# Shaping a minibinder against a cold-shock domain

The target is a cold-shock domain (CSD)-containing protein from Pseudomonadota: MDNRYEVGTVKCFFSLKGFGFITRERGKDVFFFYKDVVAEEDMLEGAKVKFTVDQNPNGKGPVARDVHRVG

The starting binder is a helical protein of 93 residues: GSEEKEEKLKKIFKEFRDKYMEDVYKPPSEEEKEKILEELKGDPELLKLAYEEMKSAYEELKKEAESNEPAKFVAKEVEEFLKKLEKLVKEVQ

Structure prediction before any mutation:
Amino acid sequence: MDNRYEVGTVKCFFSLKGFGFITRERGKDVFFFYKDVVAEEDMLEGAKVKFTVDQNPNGKGPVARDVHRVG
Amino acid sequence: GSEEKEEKLKKIFKEFRDKYMEDVYKPPSEEEKEKILEELKGDPELLKLAYEEMKSAYEELKKEAESNEPAKFVAKEVEEFLKKLEKLVKEVQ
Repeated sequence: MDNRYEVGTVKCFFSLKGFGFITRERGKDVFFFYKDVVAEEDMLEGAKVKFTVDQNPNGKGPVARDVHRVG
Repeated sequence: GSEEKEEKLKKIFKEFRDKYMEDVYKPPSEEEKEKILEELKGDPELLKLAYEEMKSAYEELKKEAESNEPAKFVAKEVEEFLKKLEKLVKEVQ
């Protein structure tokens, strides 16, 4: 399995609808869904996170997966 | 206090998320949305808090939608729900 982790920064997390965005040094902002986050309480604006990017086989990607805070 | 209101709001929406939102592309039913609106109608302070967060969410989704397919889809859903919240906020003022 290809586990290419990227690093980025939480731009925002909207807990009521359960989604957010991560900014990356290279590439466009990536969407994440609350079910793909290890700990929602860590998804604070400015938090440094690691994640993988899933191009979503349904053609509706990309989205971040396995999102967890590292700093 | 307002801390109790925020906790109640999170609980209402978290139960909604956990029951009805399995992925970014499966929208909640109209019945499920109406249940949330009825809960909020009974508490105008809670309603205003929900409206403010949802409005902020919508604004960010609009900025992202041009380059982000999930954001485009979610923006449509959030816009529809935001219109219902806005109508309800006006009714309780």

The site spans target strands bearing the aromatic F14, F19, F21, F31 and F33, bordered by K11 and by loops holding S15 to K17, D29, Y34 and P57 to P62. All structures and binding effects here are computed estimates that only experiments could confirm. Each design is made from, and compared with, the best one so far, called the template.

## Helix 3 and its neighbors

Problem: Binder E53, in helix 3, lies against target F14 and L16 and hydrogen-bonds to the backbone of S15 and L16. What does E53F do?

Solution: The predicted effect is neutral, and the template stays. The ring rests on target L16 and K17, so nonpolar contact may offset the lost hydrogen bonds.

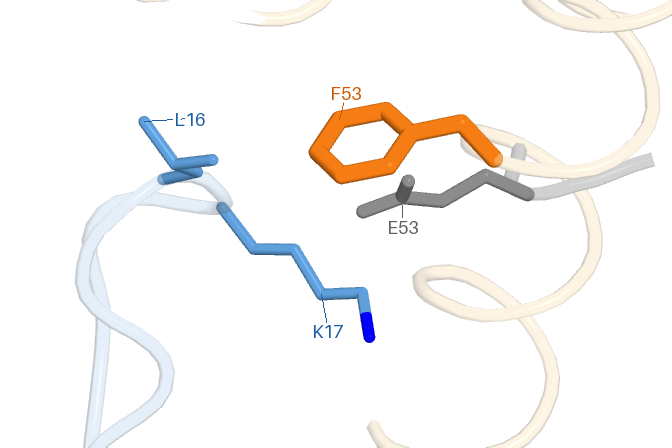
E53F near target L16 and K17, with the old binder overlaid on the new pose, the old side chain gray, the new one orange and target residues blue. These views use one predicted model apiece and draw its polar contacts as dashes; the description keeps to bonds found in a majority of the models.

Problem: Binder A57, a turn further along, sits against target F14 and F19. How does A57S fare?

Solution: It is predicted to be severely damaging. Serine keeps F14 but loses F19, probably because a hydroxyl is costly to bury among aromatic rings.

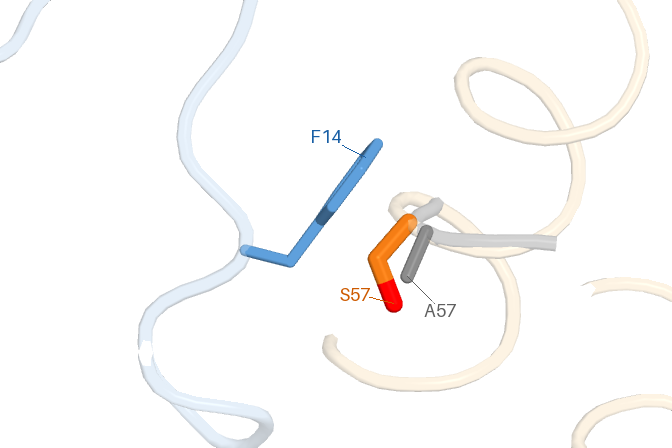
A57S beside target F14, with the old binder overlaid on the new pose.

Problem: Binder D18 in helix 1 grazes target Y34 and K35, and binder A50 in helix 3 grazes target L16. Binder E60 forms a salt bridge with target K11 and touches C12, F14 and F21. What follows from D18I/A50I/E60W?

Solution: The predicted effect is strongly negative, and no reliable bound arrangement emerges. Tryptophan may crowd the strands, but no edit can be singled out.

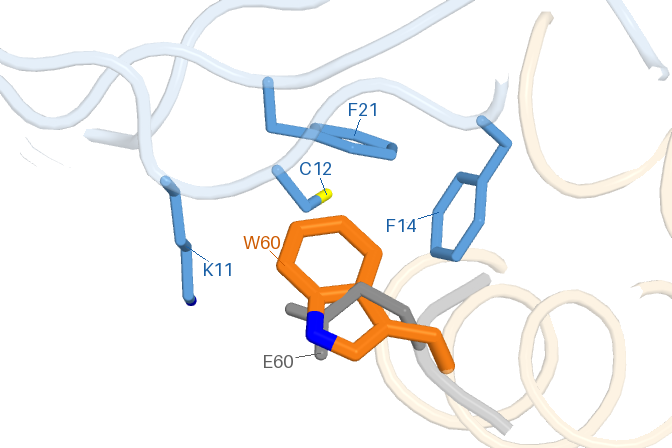
E60W with target K11, C12, F14 and F21.

Problem: Binder loop residue V24 touches target F31, and binder A50 brushes target L16. Binder E64, in helix 3, pairs with target K11 and lies against F21 and the like-charged D29. What about V24I/A50V/E64M?

Solution: The modelled interface deteriorates. Binder I24 reaches target F31 and F33, binder V50 finds no lasting contact, and binder M64 keeps only target F21. Losing the salt bridge may contribute, as may the loss of binder E53's hydrogen bonds.

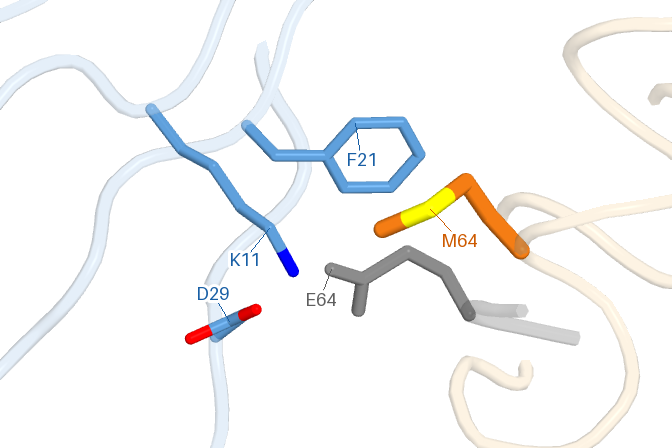
E64M with target K11, F21 and D29.

Problem: Binder D18 only skims target Y34 and K35. Does reversing its charge with D18R matter?

Solution: The computed effect is negligible, so the template stands. Arginine just brushes Y34, suggesting that this position is too peripheral for its charge to count.

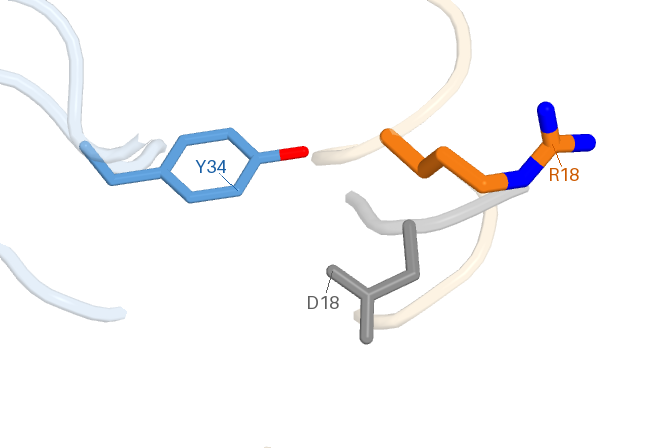
D18R near target Y34.

Problem: Binder A57 meets target F14 and F19 with a single methyl group. What happens with the longer A57M?

Solution: The edit is computed to be unfavorable. Methionine keeps both rings and adds target K17, but binder E53 loses its hydrogen bonds to the target backbone. Extra bulk may displace the helix; together with serine, this points to a small, nonpolar position.

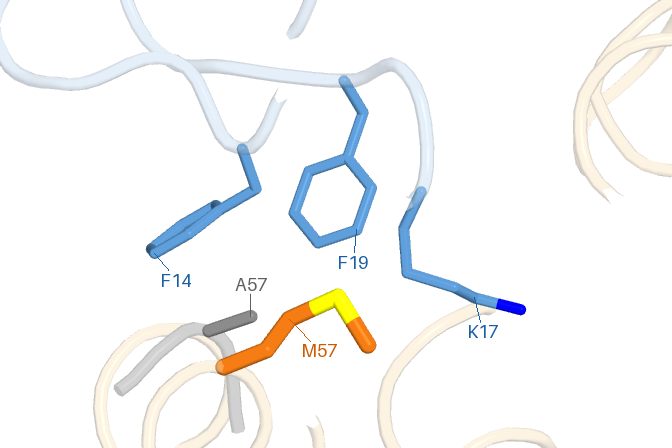
A57M with target F14, K17 and F19.

## Helix 1 and the acidic face of helix 3

Problem: Binder L9, in helix 1, touches target L16, which binder A50 grazes. Binder R17 contacts target L16 through G18, hydrogen-bonds to S15 and Y34, and forms a salt bridge with E40. How does L9M/R17F/A50K do?

Solution: This design is predicted to be highly damaging, with no trustworthy placement on the target. Phenylalanine cannot supply arginine's polar side-chain bonds, a plausible cause, though the other edits may share responsibility.

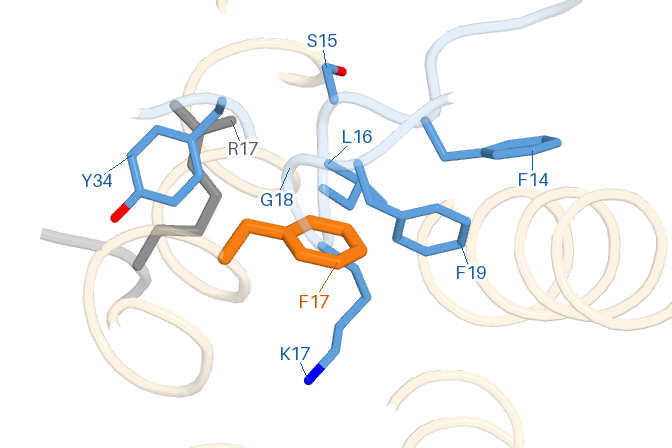
R17F, overlaid on the earlier design's pose, with target F14 through F19 and Y34.

Problem: In helix 1, binder K14 grazes target E40, and binder E22 grazes target F33 and K35. Binder E60 spans target K11, C12, F14 and F21. What does K14R/E22W/E60D bring?

Solution: The predicted effect is negative. Binder R14 has no stable partner, binder W22 only skims target F33, and binder D60 retains just target F14. Aspartate's shorter reach may matter, although it is not tested alone.

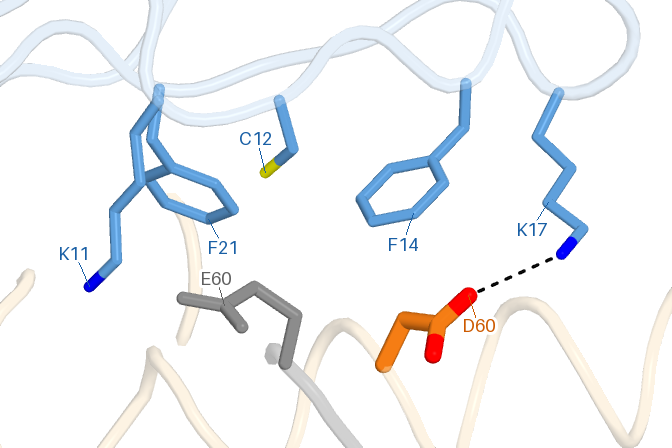
E60D with target K11, C12, F14, K17 and F21.

Problem: Binder E64 lies over target F21, between the positive K11 and negative D29. What if E64D shortens it?

Solution: The modelled interface deteriorates. Aspartate keeps the K11 salt bridge, the F21 contact and the repulsive proximity to D29. Binder E53 loses its hydrogen bonds and binder A57 leaves target F19, hinting that helix 3 shifts.

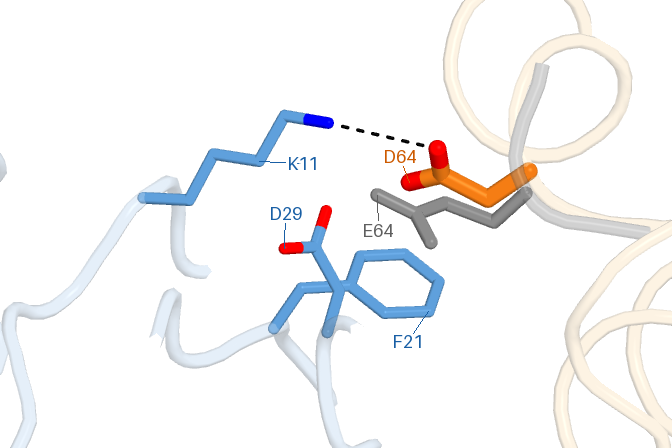
E64D with target K11, F21 and D29.

Problem: Binder E64 touches the ring of target F21 as well as the charged K11 and D29. How does the aromatic E64F compare?

Solution: It is computed to be strongly unfavorable. Phenylalanine leans on K11 and F21 without a salt bridge, and binder E53 and A57 suffer the same losses as with aspartate. A rigid, uncharged ring seems ill suited to a spot flanked by charges.

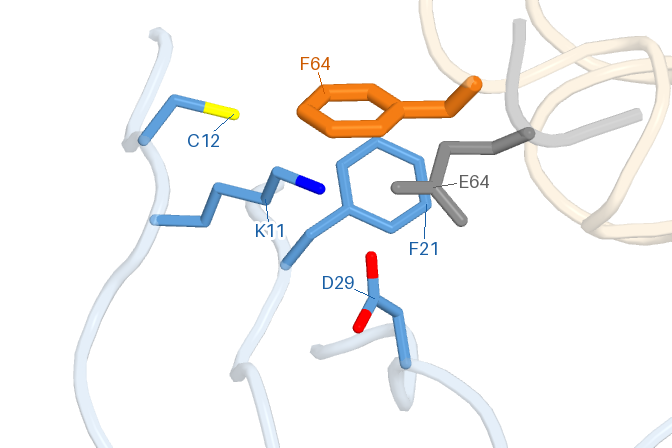
E64F with target K11, C12, F21 and D29.

Problem: Binder E53 covers target F14 and L16 and bonds to the backbone of S15 and L16. What does removing its side chain with E53G do?

Solution: The predicted effect is negative. Glycine makes no persistent target contact and tends to weaken helices. Since phenylalanine is tolerated, the position apparently needs a side chain that reaches the loop, though not necessarily an acid.

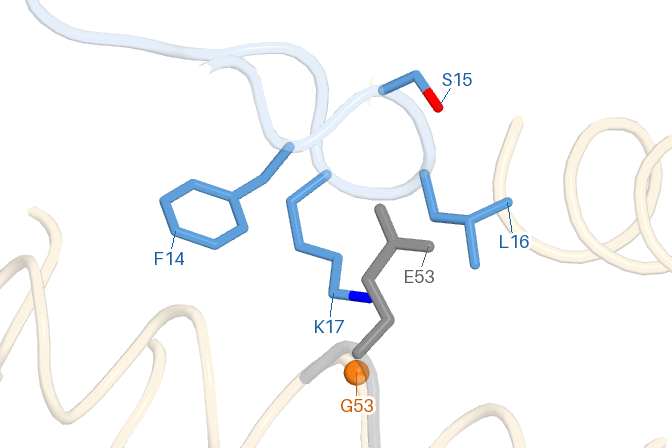
E53G with target F14, S15, L16 and K17.

Problem: Binder E64 is attracted to target K11, repelled by D29 and in contact with F21. What results from E64R?

Solution: The edit is predicted to be advantageous, and this design becomes the template. Arginine keeps F21 and forms a salt bridge with D29, although binder E64 and E60 both give up their bridges to target K11. Turning repulsion into attraction, which no other substitution here achieves, probably outweighs those losses.

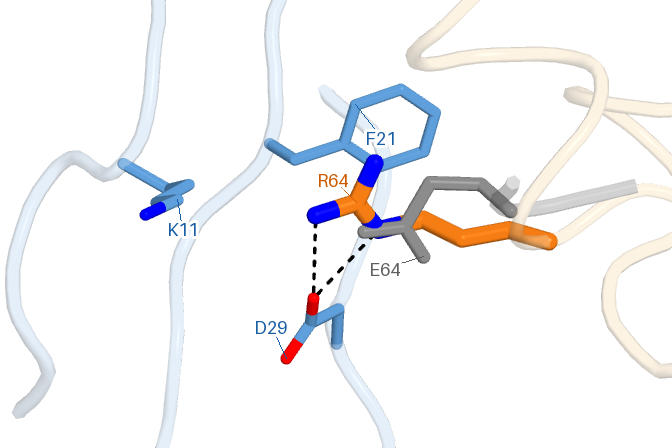
E64R with target K11, F21 and D29.

## The aromatic strands and flanking loops

Problem: In this template, binder V24 touches target F31 and F33, and binder E60 touches target C12 and F14. Binder V74, in helix 4, rests on target F19 and F31. How does V24P/E60I/V74R fare?

Solution: The modelled interface deteriorates sharply. Binder P24 keeps only target F33, binder I60 adds target F21, and binder R74 loses target F19. Placing a charge against the aromatic face is a likely cost, but the edits are not separated.

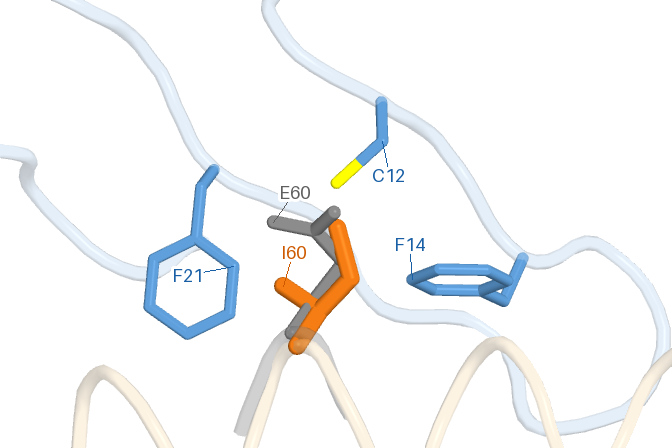
E60I with target C12, F14 and F21.

Problem: Binder V24 meets target F31 and F33, and binder M54, in helix 3, meets target L16 and K17. Binder P70, in helix 4, touches target F31, G61 and V63. What does V24P/M54E/P70M do?

Solution: The predicted effect is positive, and all three edits join R64 in the template. Binder P24 touches target F33 and K35, binder E54 forms a salt bridge with target K17, and binder M70 spreads across target F31, F33, K60 and V63. The charge pair and broader nonpolar cover may both help, but no edit earns individual credit. V24P, shared with the previous design, evidently does not decide the outcome alone.

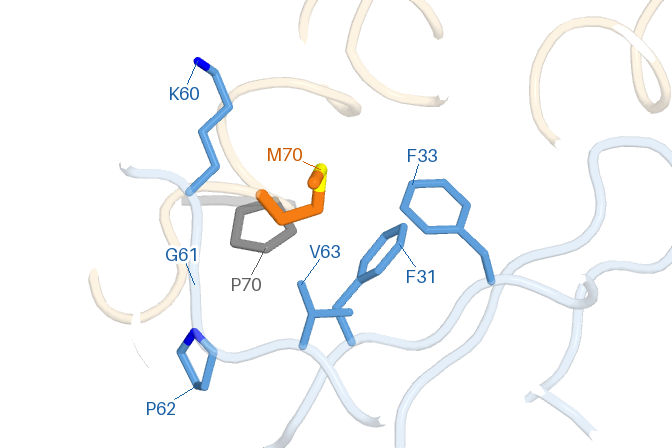
P70M with target F31, F33 and K60 through V63.

Problem: Binder F13, in helix 1, touches target L16 and K17, and binder E54 pairs with that lysine. Binder L61, in helix 3, covers target F19, F21 and F31. What comes of F13Y/E54S/L61I?

Solution: The combination is computed to be very unfavorable. Binder Y13 and I61 keep the same partners, while binder S54 replaces the salt bridge with a hydrogen bond. Target K17 also loses contact with binder F16 and F81. A looser hold on that lysine may contribute, but the contacts do not fully explain so large a drop.

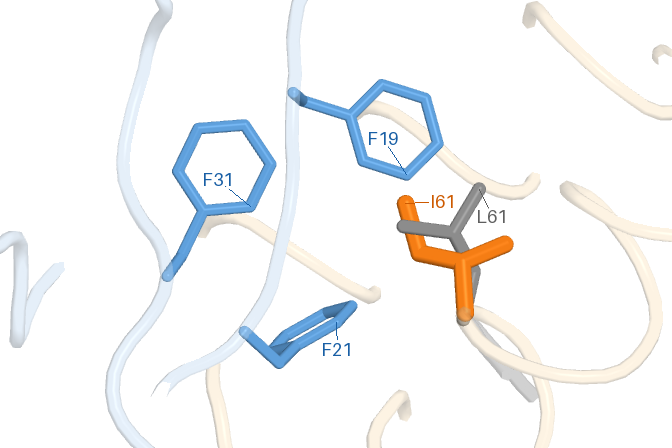
L61I with target F19, F21 and F31.

Problem: Binder R17 touches target L16, K17 and Y34, hydrogen-bonds to S15 and Y34, and pairs with E40. What is the effect of R17Q?

Solution: It is predicted to be damaging. Of those contacts, glutamine keeps only the bond to the S15 backbone. Arginine's length and charge appear necessary to link that loop with E40.

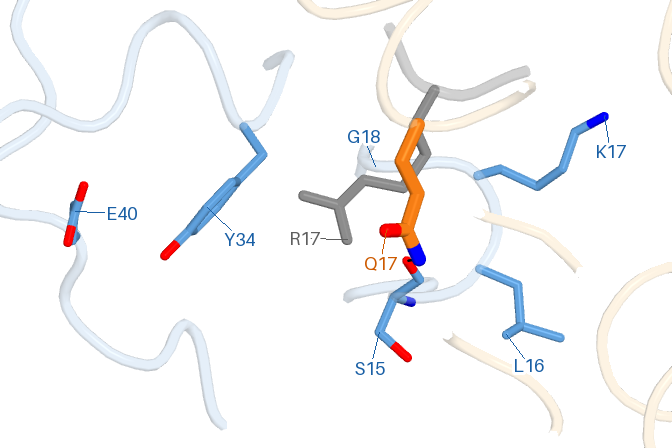
R17Q with target S15 through G18, Y34 and E40.

## What this target wants

The best design carries V24P/M54E/E64R/P70M, and its confidently modelled interface is predicted to be far better than the starting one.

Its sequence is: GSEEKEEKLKKIFKEFRDKYMEDPYKPPSEEEKEKILEELKGDPELLKLAYEEEKSAYEELKKRAESNEMAKFVAKEVEEFLKKLEKLVKEVQ

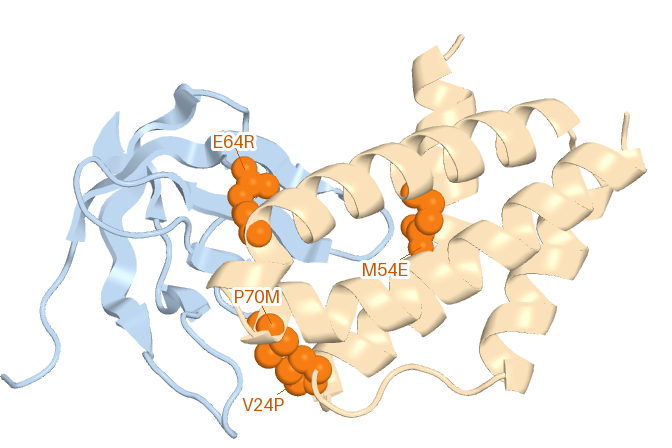
The final complex, with the target pale blue, the binder pale orange and side chains that differ from the start as orange spheres.

The predictions favor nonpolar cover for the target's aromatic strands, supplied by binder A57, L61, M70 and V74. Position 57 does best small and nonpolar; the evidence for the others comes from contacts and combined edits.

Around that center, they favor complementary charges: binder R17 toward target E40, binder R64 toward target D29 and, less certainly, binder E54 toward target K17. Binder position 53 needs a side chain that reaches the target's L16 loop, with glutamate and phenylalanine doing about equally well.

The computed results argue against serine or methionine at binder position 57, glycine at 53, aspartate or phenylalanine at 64, and glutamine at 17. Replacing binder E60 or putting a charge at 74 also calls for caution, although those edits appear only in combinations.